# Substitutions in a nanobody against a collagen alpha-1(XIV) chain-like protein

The target was a collagen alpha-1(XIV) chain-like protein from Euteleosteomorpha, possibly a single domain of it.

Target sequence: MLSTEQIRWCLWAPLVLLALVSSFPSKAQGQVPAPRRLRFKVLSPSKLLASWKEPKGDFDSYLFLYNSIPGGQQREIIVSKSDTKVLITDYNPSKDYTVNVIAVSGSEQSRPLQGRHKG

Starting nanobody, numbered sequentially along the chain: QVKLEESGGGLVQAGRSLRLSCAASEHNYIILTMGWFRQAPGKERESVAVIRSFRGSTSYADSVKGRFTISRDNAKKTLYLQMNSLKPEDTAVYYCAAGNLIWGPYDSWGQGTQVTVSS

Predicted complex (target, then binder):
Amino acid sequence: MLSTEQIRWCLWAPLVLLALVSSFPSKAQGQVPAPRRLRFKVLSPSKLLASWKEPKGDFDSYLFLYNSIPGGQQREIIVSKSDTKVLITDYNPSKDYTVNVIAVSGSEQSRPLQGRHKG
Amino acid sequence: QVKLEESGGGLVQAGRSLRLSCAASEHNYIILTMGWFRQAPGKERESVAVIRSFRGSTSYADSVKGRFTISRDNAKKTLYLQMNSLKPEDTAVYYCAAGNLIWGPYDSWGQGTQVTVSS
């Protein structure tokens, strides 16, 4: 079942045919360079530091997602391209955390850099 | 993929309001976009409203702008569509959709809920 939006997102099906002419640079998701080497450090019983290395290449900003398990509360933070860390100040050491860091460029995104921190 | 269950559909008089809900039942899936789509008899399915994790951006079909509001409760992983000032042309099966890409495509769809607006 393909939606109209999937077709628009994949508009480059016709442009894939056009790209035969030019190695067209219209790239699928994951062509924005991904962040690297996600790491965690517990700073206190209420603070968890997540850090990563910036992507190799151009991007505009990050989308930082974290969710606690069980009973998850997904949080979403936009992070400046100049930053490579987020301090989670609502850390609960009895819960596990799943983190995803996504580099964003215009309306394109990288593959997620995923990590899990066991509490 | 994530399992989606719509609720809140029904028969309603023109000019009245209805609120649709869509509950996501999988907790290990990262939802970056959710949307409401609708399909009237004999017509193609169309996008109604979309909400994305990046910058909280929303978009609406022109036919519903100002009358419908999409919102999301990230803690409950629940998507809502508040439908005000309903018209007979809003009669359709409404589908919830979700994806792990900010700008689509969607890979998860609900079974749909019928909304019927009588004169």

All structures and binding outcomes here were computed, not measured.

## Ser53→Gln + Arg55→Tyr

In the binder's CDR2, Ser53 hydrogen-bonded to target Glu76, and Arg55 lay against target Ile78. With both substitutions introduced, predicted affinity fell. The variant could not be placed reliably on the target. Either the longer glutamine or the rigid tyrosine ring may have fitted poorly, and the starting design remained the running best.

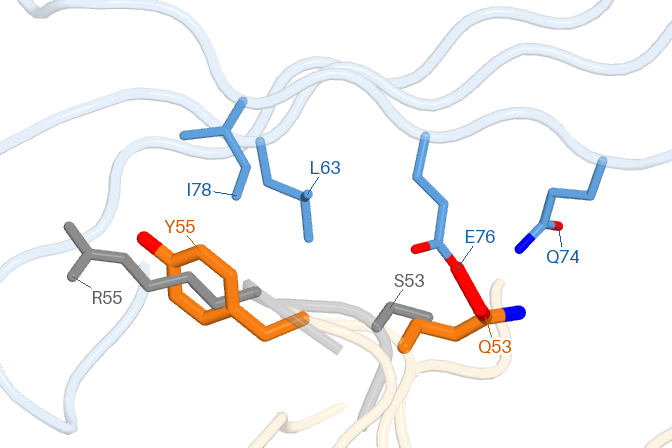
Ser53→Gln + Arg55→Tyr near target Glu76 and Ile78, with old side chains gray, new ones orange and target residues blue. Here and below, any dashes link polar atoms that lie close in one sampled model; the text goes by what most predictions agree on, which may be fewer bonds.

## Phe54→Ile

Phe54, also in CDR2, covered a hydrophobic patch formed by Leu63, Ile78 and Val104 on the target's strands. Next to the running best, the isoleucine variant was predicted to bind worse. No convincing complex emerged. Isoleucine is hydrophobic too, so the ring's breadth and shape probably mattered.

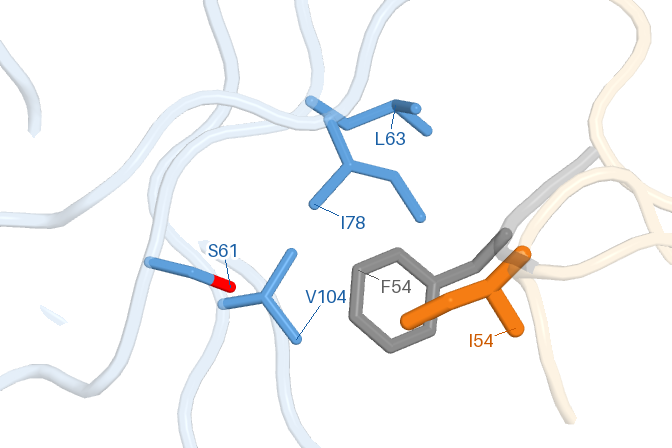
Phe54→Ile beside target Leu63, Ile78 and Val104.

## Ser53→Asn

This substitution replaced only the serine that bonded to target Glu76. In the prediction, the variant seemed to bind less strongly than the running best. Its position on the target was uncertain. An amide can also donate a hydrogen bond, but it may have needed more room than the small hydroxyl.

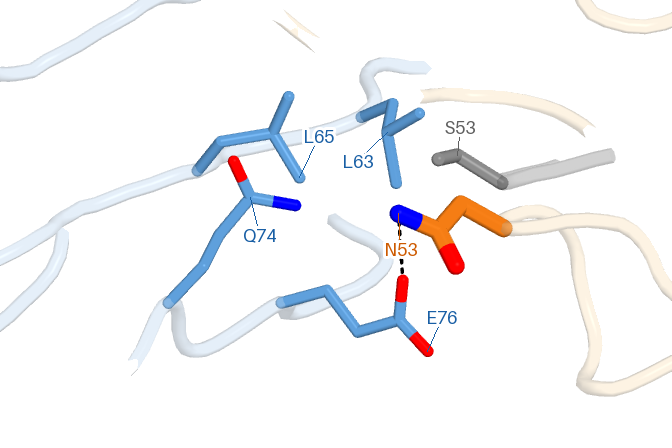
Ser53→Asn near target Leu63, Gln74 and Glu76.

## Val50→Thr

Val50, in CDR2, only grazed target Glu5. The model suggested that threonine left affinity about where it was. The new residue, similar in shape but more polar, made no lasting contact with the target. The position appeared peripheral, and valine was kept.

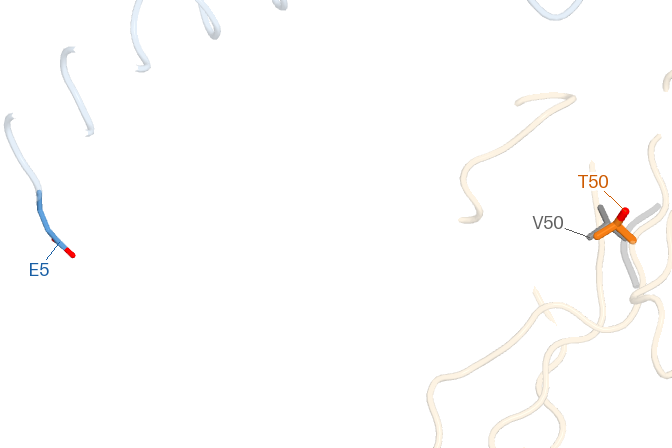
Val50→Thr near target Glu5.

## Ile30→Ser

Ile30, in CDR1, rested against Asn100 on a target strand. With serine introduced, predicted affinity dropped. The model found no dependable binding arrangement, perhaps because serine gave up most of the nonpolar surface with which CDR1 met the target here.

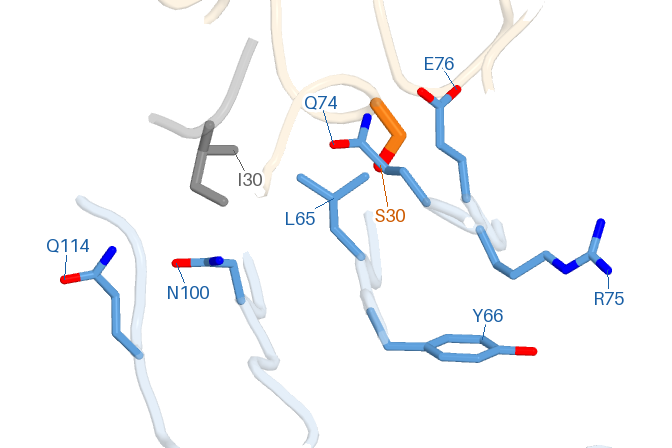
Ile30→Ser, with the variant laid onto the earlier design's pose, near target Leu65, Gln74 and Asn100.

## Leu101→Arg

Leu101, in CDR3, touched target Gln29. Compared with the running best, the arginine variant was predicted to bind far better. The nanobody settled differently, with Arg101 lying along Gln109 in a target loop and binder Ser53 fitting more snugly against target Glu76.

Arginine's long chain and charged tip may have suited this polar loop, although it formed no salt bridge, and some of the gain could have come from the repositioning. This variant became the running best.

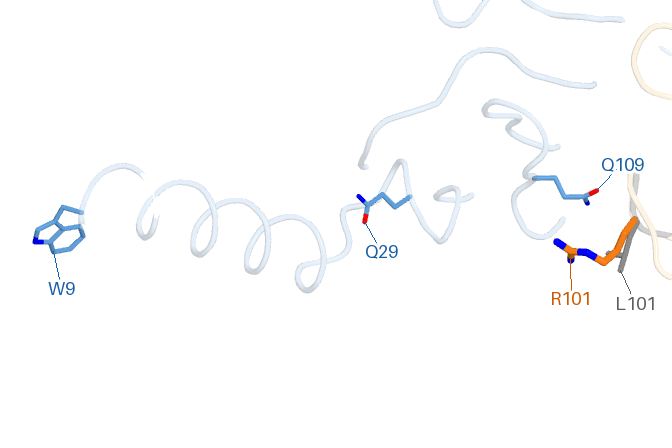
Leu101→Arg with target Trp9, Gln29 and Gln109.

## Ser53→Asn + Asn100→Asp

Binder Ser53 now both bonded to and pressed against target Glu76, while the binder's own Asn100, in CDR3, brushed target Gln109. The double variant appeared, in the model, to bind less strongly than the running best.

Asn53 kept both interactions with Glu76, and Asp100 gained a backbone hydrogen bond to Gln109, but binder Phe54 came away from target Leu63. The lost hydrophobic contact may have outweighed the added bond, though neither substitution could be blamed from this variant alone.

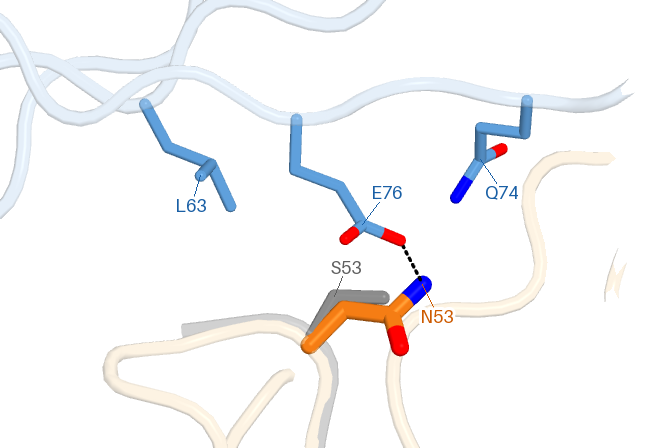
The Ser53→Asn substitution of this pair, near target Leu63, Gln74 and Glu76.

## Ser53→Asn, with Arg101 in place

Here the serine at target Glu76 was replaced by itself in the Arg101 design. The model suggested that this left affinity lower than before.

Asn53 still touched Glu76 but made no hydrogen bond to it. Binder Phe54 and Ile102 both lost target Leu63, and binder Ile31 lost its backbone hydrogen bond to target Gln74. Since Phe54 had also left Leu63 in the preceding variant, the larger residue probably disturbed the seating of its neighbours. Serine stayed.

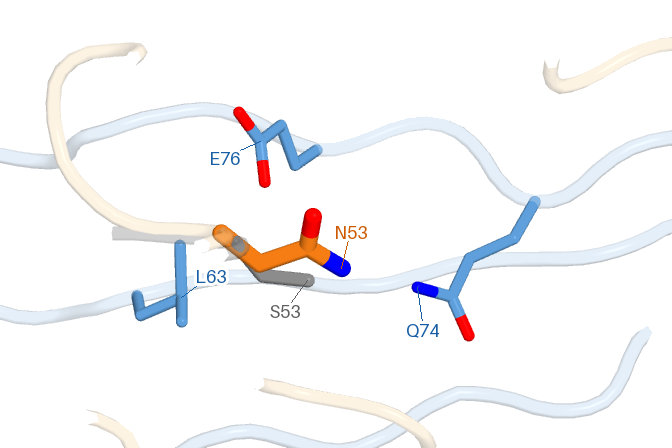
Ser53→Asn in the Arg101 design, beside target Leu63, Gln74 and Glu76.

## Ile30→Thr

In the running best, binder Ile30 contacted target Asn100 and Pro112. With threonine introduced, computed affinity declined. Thr30 hydrogen-bonded to Asn100 but no longer lay against Pro112. A polar bond, which has to compete with water, was apparently a poor exchange for nonpolar contact, consistent with the serine result.

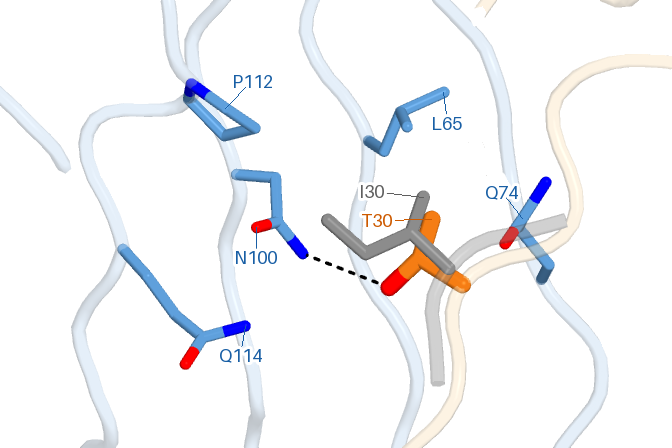
Ile30→Thr near target Asn100 and Pro112.

## Ile30→Leu + Arg55→Gly

Binder Ile30 still sat on target Asn100 and Pro112, and binder Arg55 on target Ile78. Next to the running best, this pair was predicted to bind better.

Leu30 kept the isoleucine's contacts and also reached target Leu65, while Gly55 only skimmed Ile78. The gain came despite the loss of backbone hydrogen bonds from binder Ile31 to target Gln74 and from binder Ala75 to target Gln73. Leucine's branch, farther from the backbone, may have fitted better, or glycine may have relaxed CDR2. Their contributions were not separated, and both were carried forward.

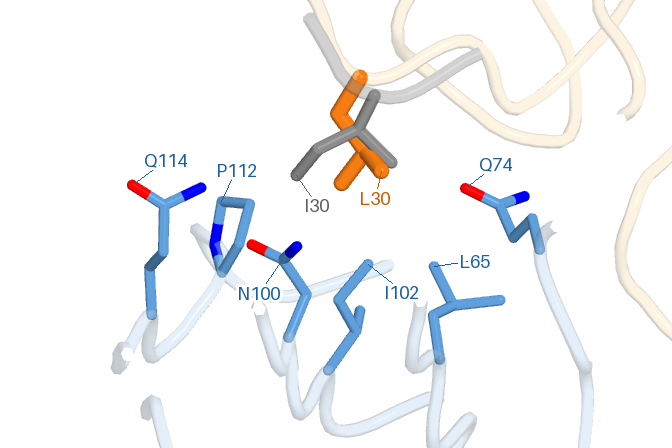
The Ile30→Leu substitution of this pair, among target Leu65, Asn100 and Pro112.

## Leu32→Ile

Leu32, in CDR1, leaned on the target's Ile102. The isoleucine variant seemed, by prediction, to bind less strongly than the running best.

Ile32 met target Leu65 instead. Binder Asn100 gained a backbone hydrogen bond to target Gln109, but the salt bridge between the binder's framework Arg72 and target Glu76 disappeared. Moving the branch point may have nudged the nanobody enough to break that charge pair, so leucine was retained.

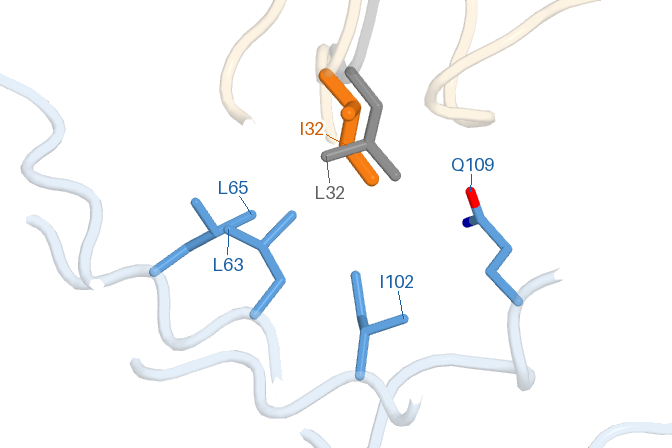
Leu32→Ile near target Leu65 and Ile102.

## Arg52→Asn

Arg52, in CDR2, had no persistent contact with the target. The model suggested that asparagine left affinity higher than before.

Asn52 made no steady contact either, but the binder's framework Asn74 gained a hydrogen bond to target Glu76. The effect was presumably indirect, perhaps through the conformation of CDR2, and the contacts did not reveal how it arose. This variant became the running best.

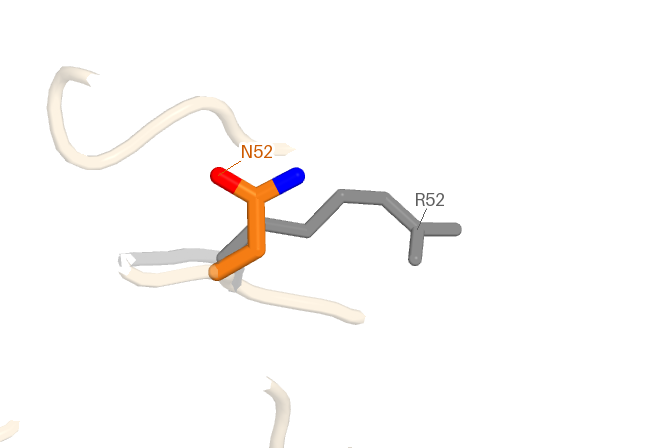
Arg52→Asn, with the old binder laid onto the new pose and no target residue close enough to be drawn.

## Leu30→Phe

Binder Leu30 nestled against target Leu65, Asn100 and Pro112. With phenylalanine introduced, predicted affinity fell sharply.

The ring kept Pro112 but traded Leu65 and Asn100 for target Ile102, while binder Leu32 picked up Leu65. Farther away, binder Ala75, Ile102 and Trp103 lost their packing against target Gln73, Gln109 and Glu108, respectively. The ring was probably too bulky to fit without loosening the rest of the interface, and leucine stayed.

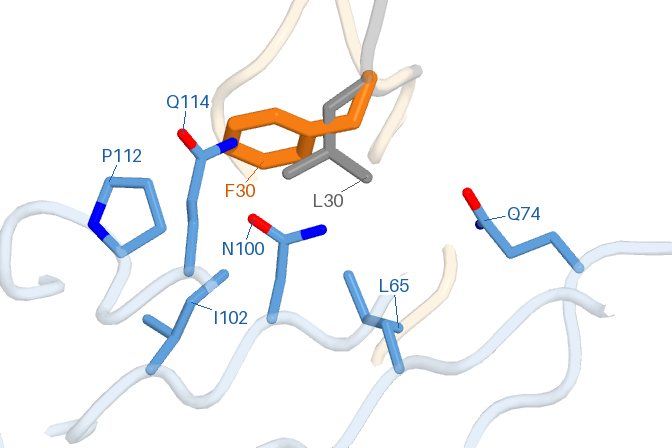
Leu30→Phe among target Leu65, Asn100, Ile102 and Pro112.

## Phe54→Asp

Binder Phe54 still spanned target Leu63, Ile78 and Val104. Set against the running best, the aspartate variant was predicted to bind far worse. No credible complex was obtained. A short carboxylate would cover little of this patch, and burying its charge against hydrocarbon would be costly.

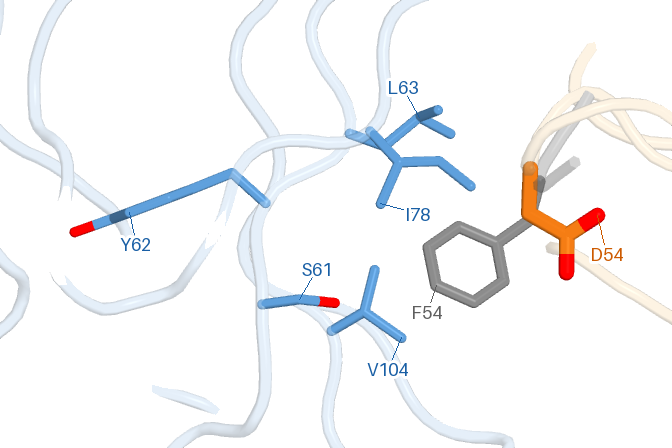
Phe54→Asp beside target Leu63, Ile78 and Val104.

## Phe54→Tyr + Gly55→Leu

These substitutions changed the CDR2 ring on the same patch and the adjacent glycine, which lightly touched target Ile78. In the model, the variant seemed to bind much less strongly than the running best.

Tyr54 hydrogen-bonded to target Ser61 and kept Ile78 and Val104, but lost Leu63. Leu55 lay against Ile78. The hydroxyl may have drawn the ring off Leu63, or leucine may have constrained the loop. Neither was tested alone, and neither was kept.

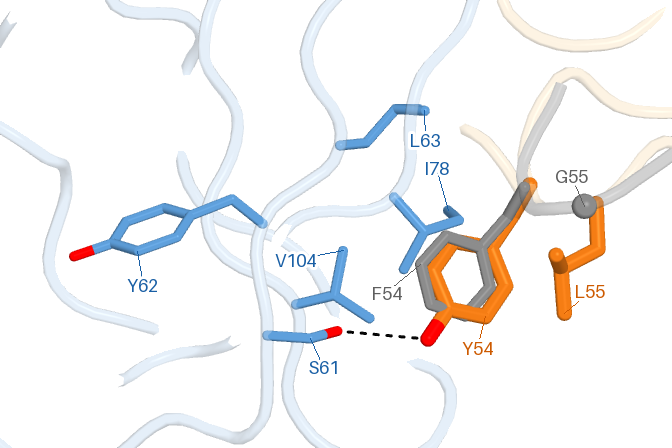
Phe54→Tyr + Gly55→Leu near target Ser61, Leu63, Ile78 and Val104.

## Trp103→Tyr

Trp103, in CDR3, stretched from target Val104 to the loop residues Ser107 and Glu108. The model suggested that tyrosine left affinity far lower than before. The variant had no well-defined position on the target. A single ring probably could not bridge strand and loop as the broader indole had, so tryptophan remained.

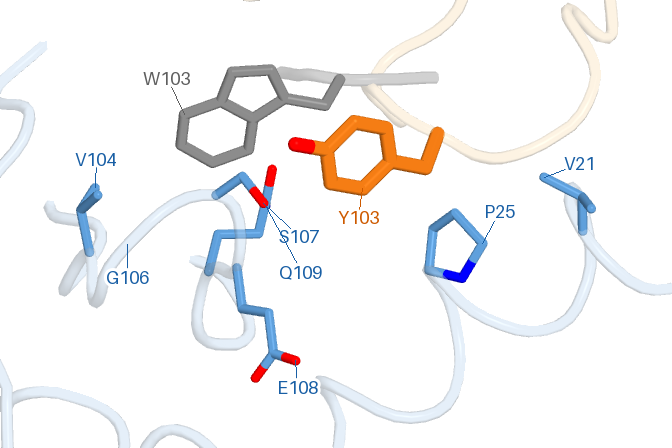
Trp103→Tyr, with the variant laid onto the earlier design's pose, near target Val104, Ser107 and Glu108.

## The final design

The best design overall carried Ile30→Leu + Arg52→Asn + Arg55→Gly + Leu101→Arg. It was predicted to bind far better than the starting nanobody, with a confidently modelled interface.

Final sequence: QVKLEESGGGLVQAGRSLRLSCAASEHNYLILTMGWFRQAPGKERESVAVINSFGGSTSYADSVKGRFTISRDNAKKTLYLQMNSLKPEDTAVYYCAAGNRIWGPYDSWGQGTQVTVSS

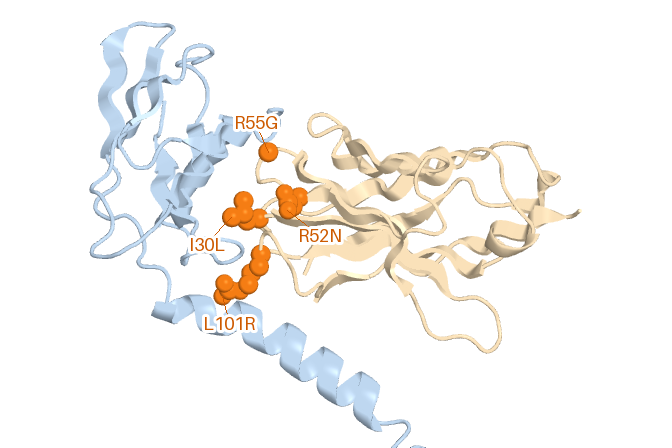
The final complex, with the target pale blue, the binder pale orange and the side chains that differ from the start as orange spheres.

## What the predictions favor for this target

On the target's strands, the predictions favored closely fitted hydrophobic side chains. Binder Phe54 covered target Leu63, Ile78 and Val104, and binder Leu32 met target Ile102. Position 30 did best with a medium-sized aliphatic residue, with leucine reaching target Leu65, Asn100 and Pro112.

Target Glu76 was the polar anchor, engaged by the binder's small Ser53, the positive charge of Arg72 and the amide of Asn74. At the target loop from Ser107 to Gln109, the predictions favored a broad aromatic at binder position 103 and arginine at 101, alongside binder Ile102 and its backbone bond to Gln109. Asparagine at binder position 52 seemed to help indirectly, while Gly55 was supported only in combination with Leu30.

The predictions argued against enlarging Ser53, replacing Phe54 or shrinking Trp103 in the binder. They also disfavored isoleucine at 32 and small polar residues or phenylalanine at 30. Above all, a new hydrogen bond was no reason to accept a variant that gave up hydrophobic contact or the salt bridge to target Glu76.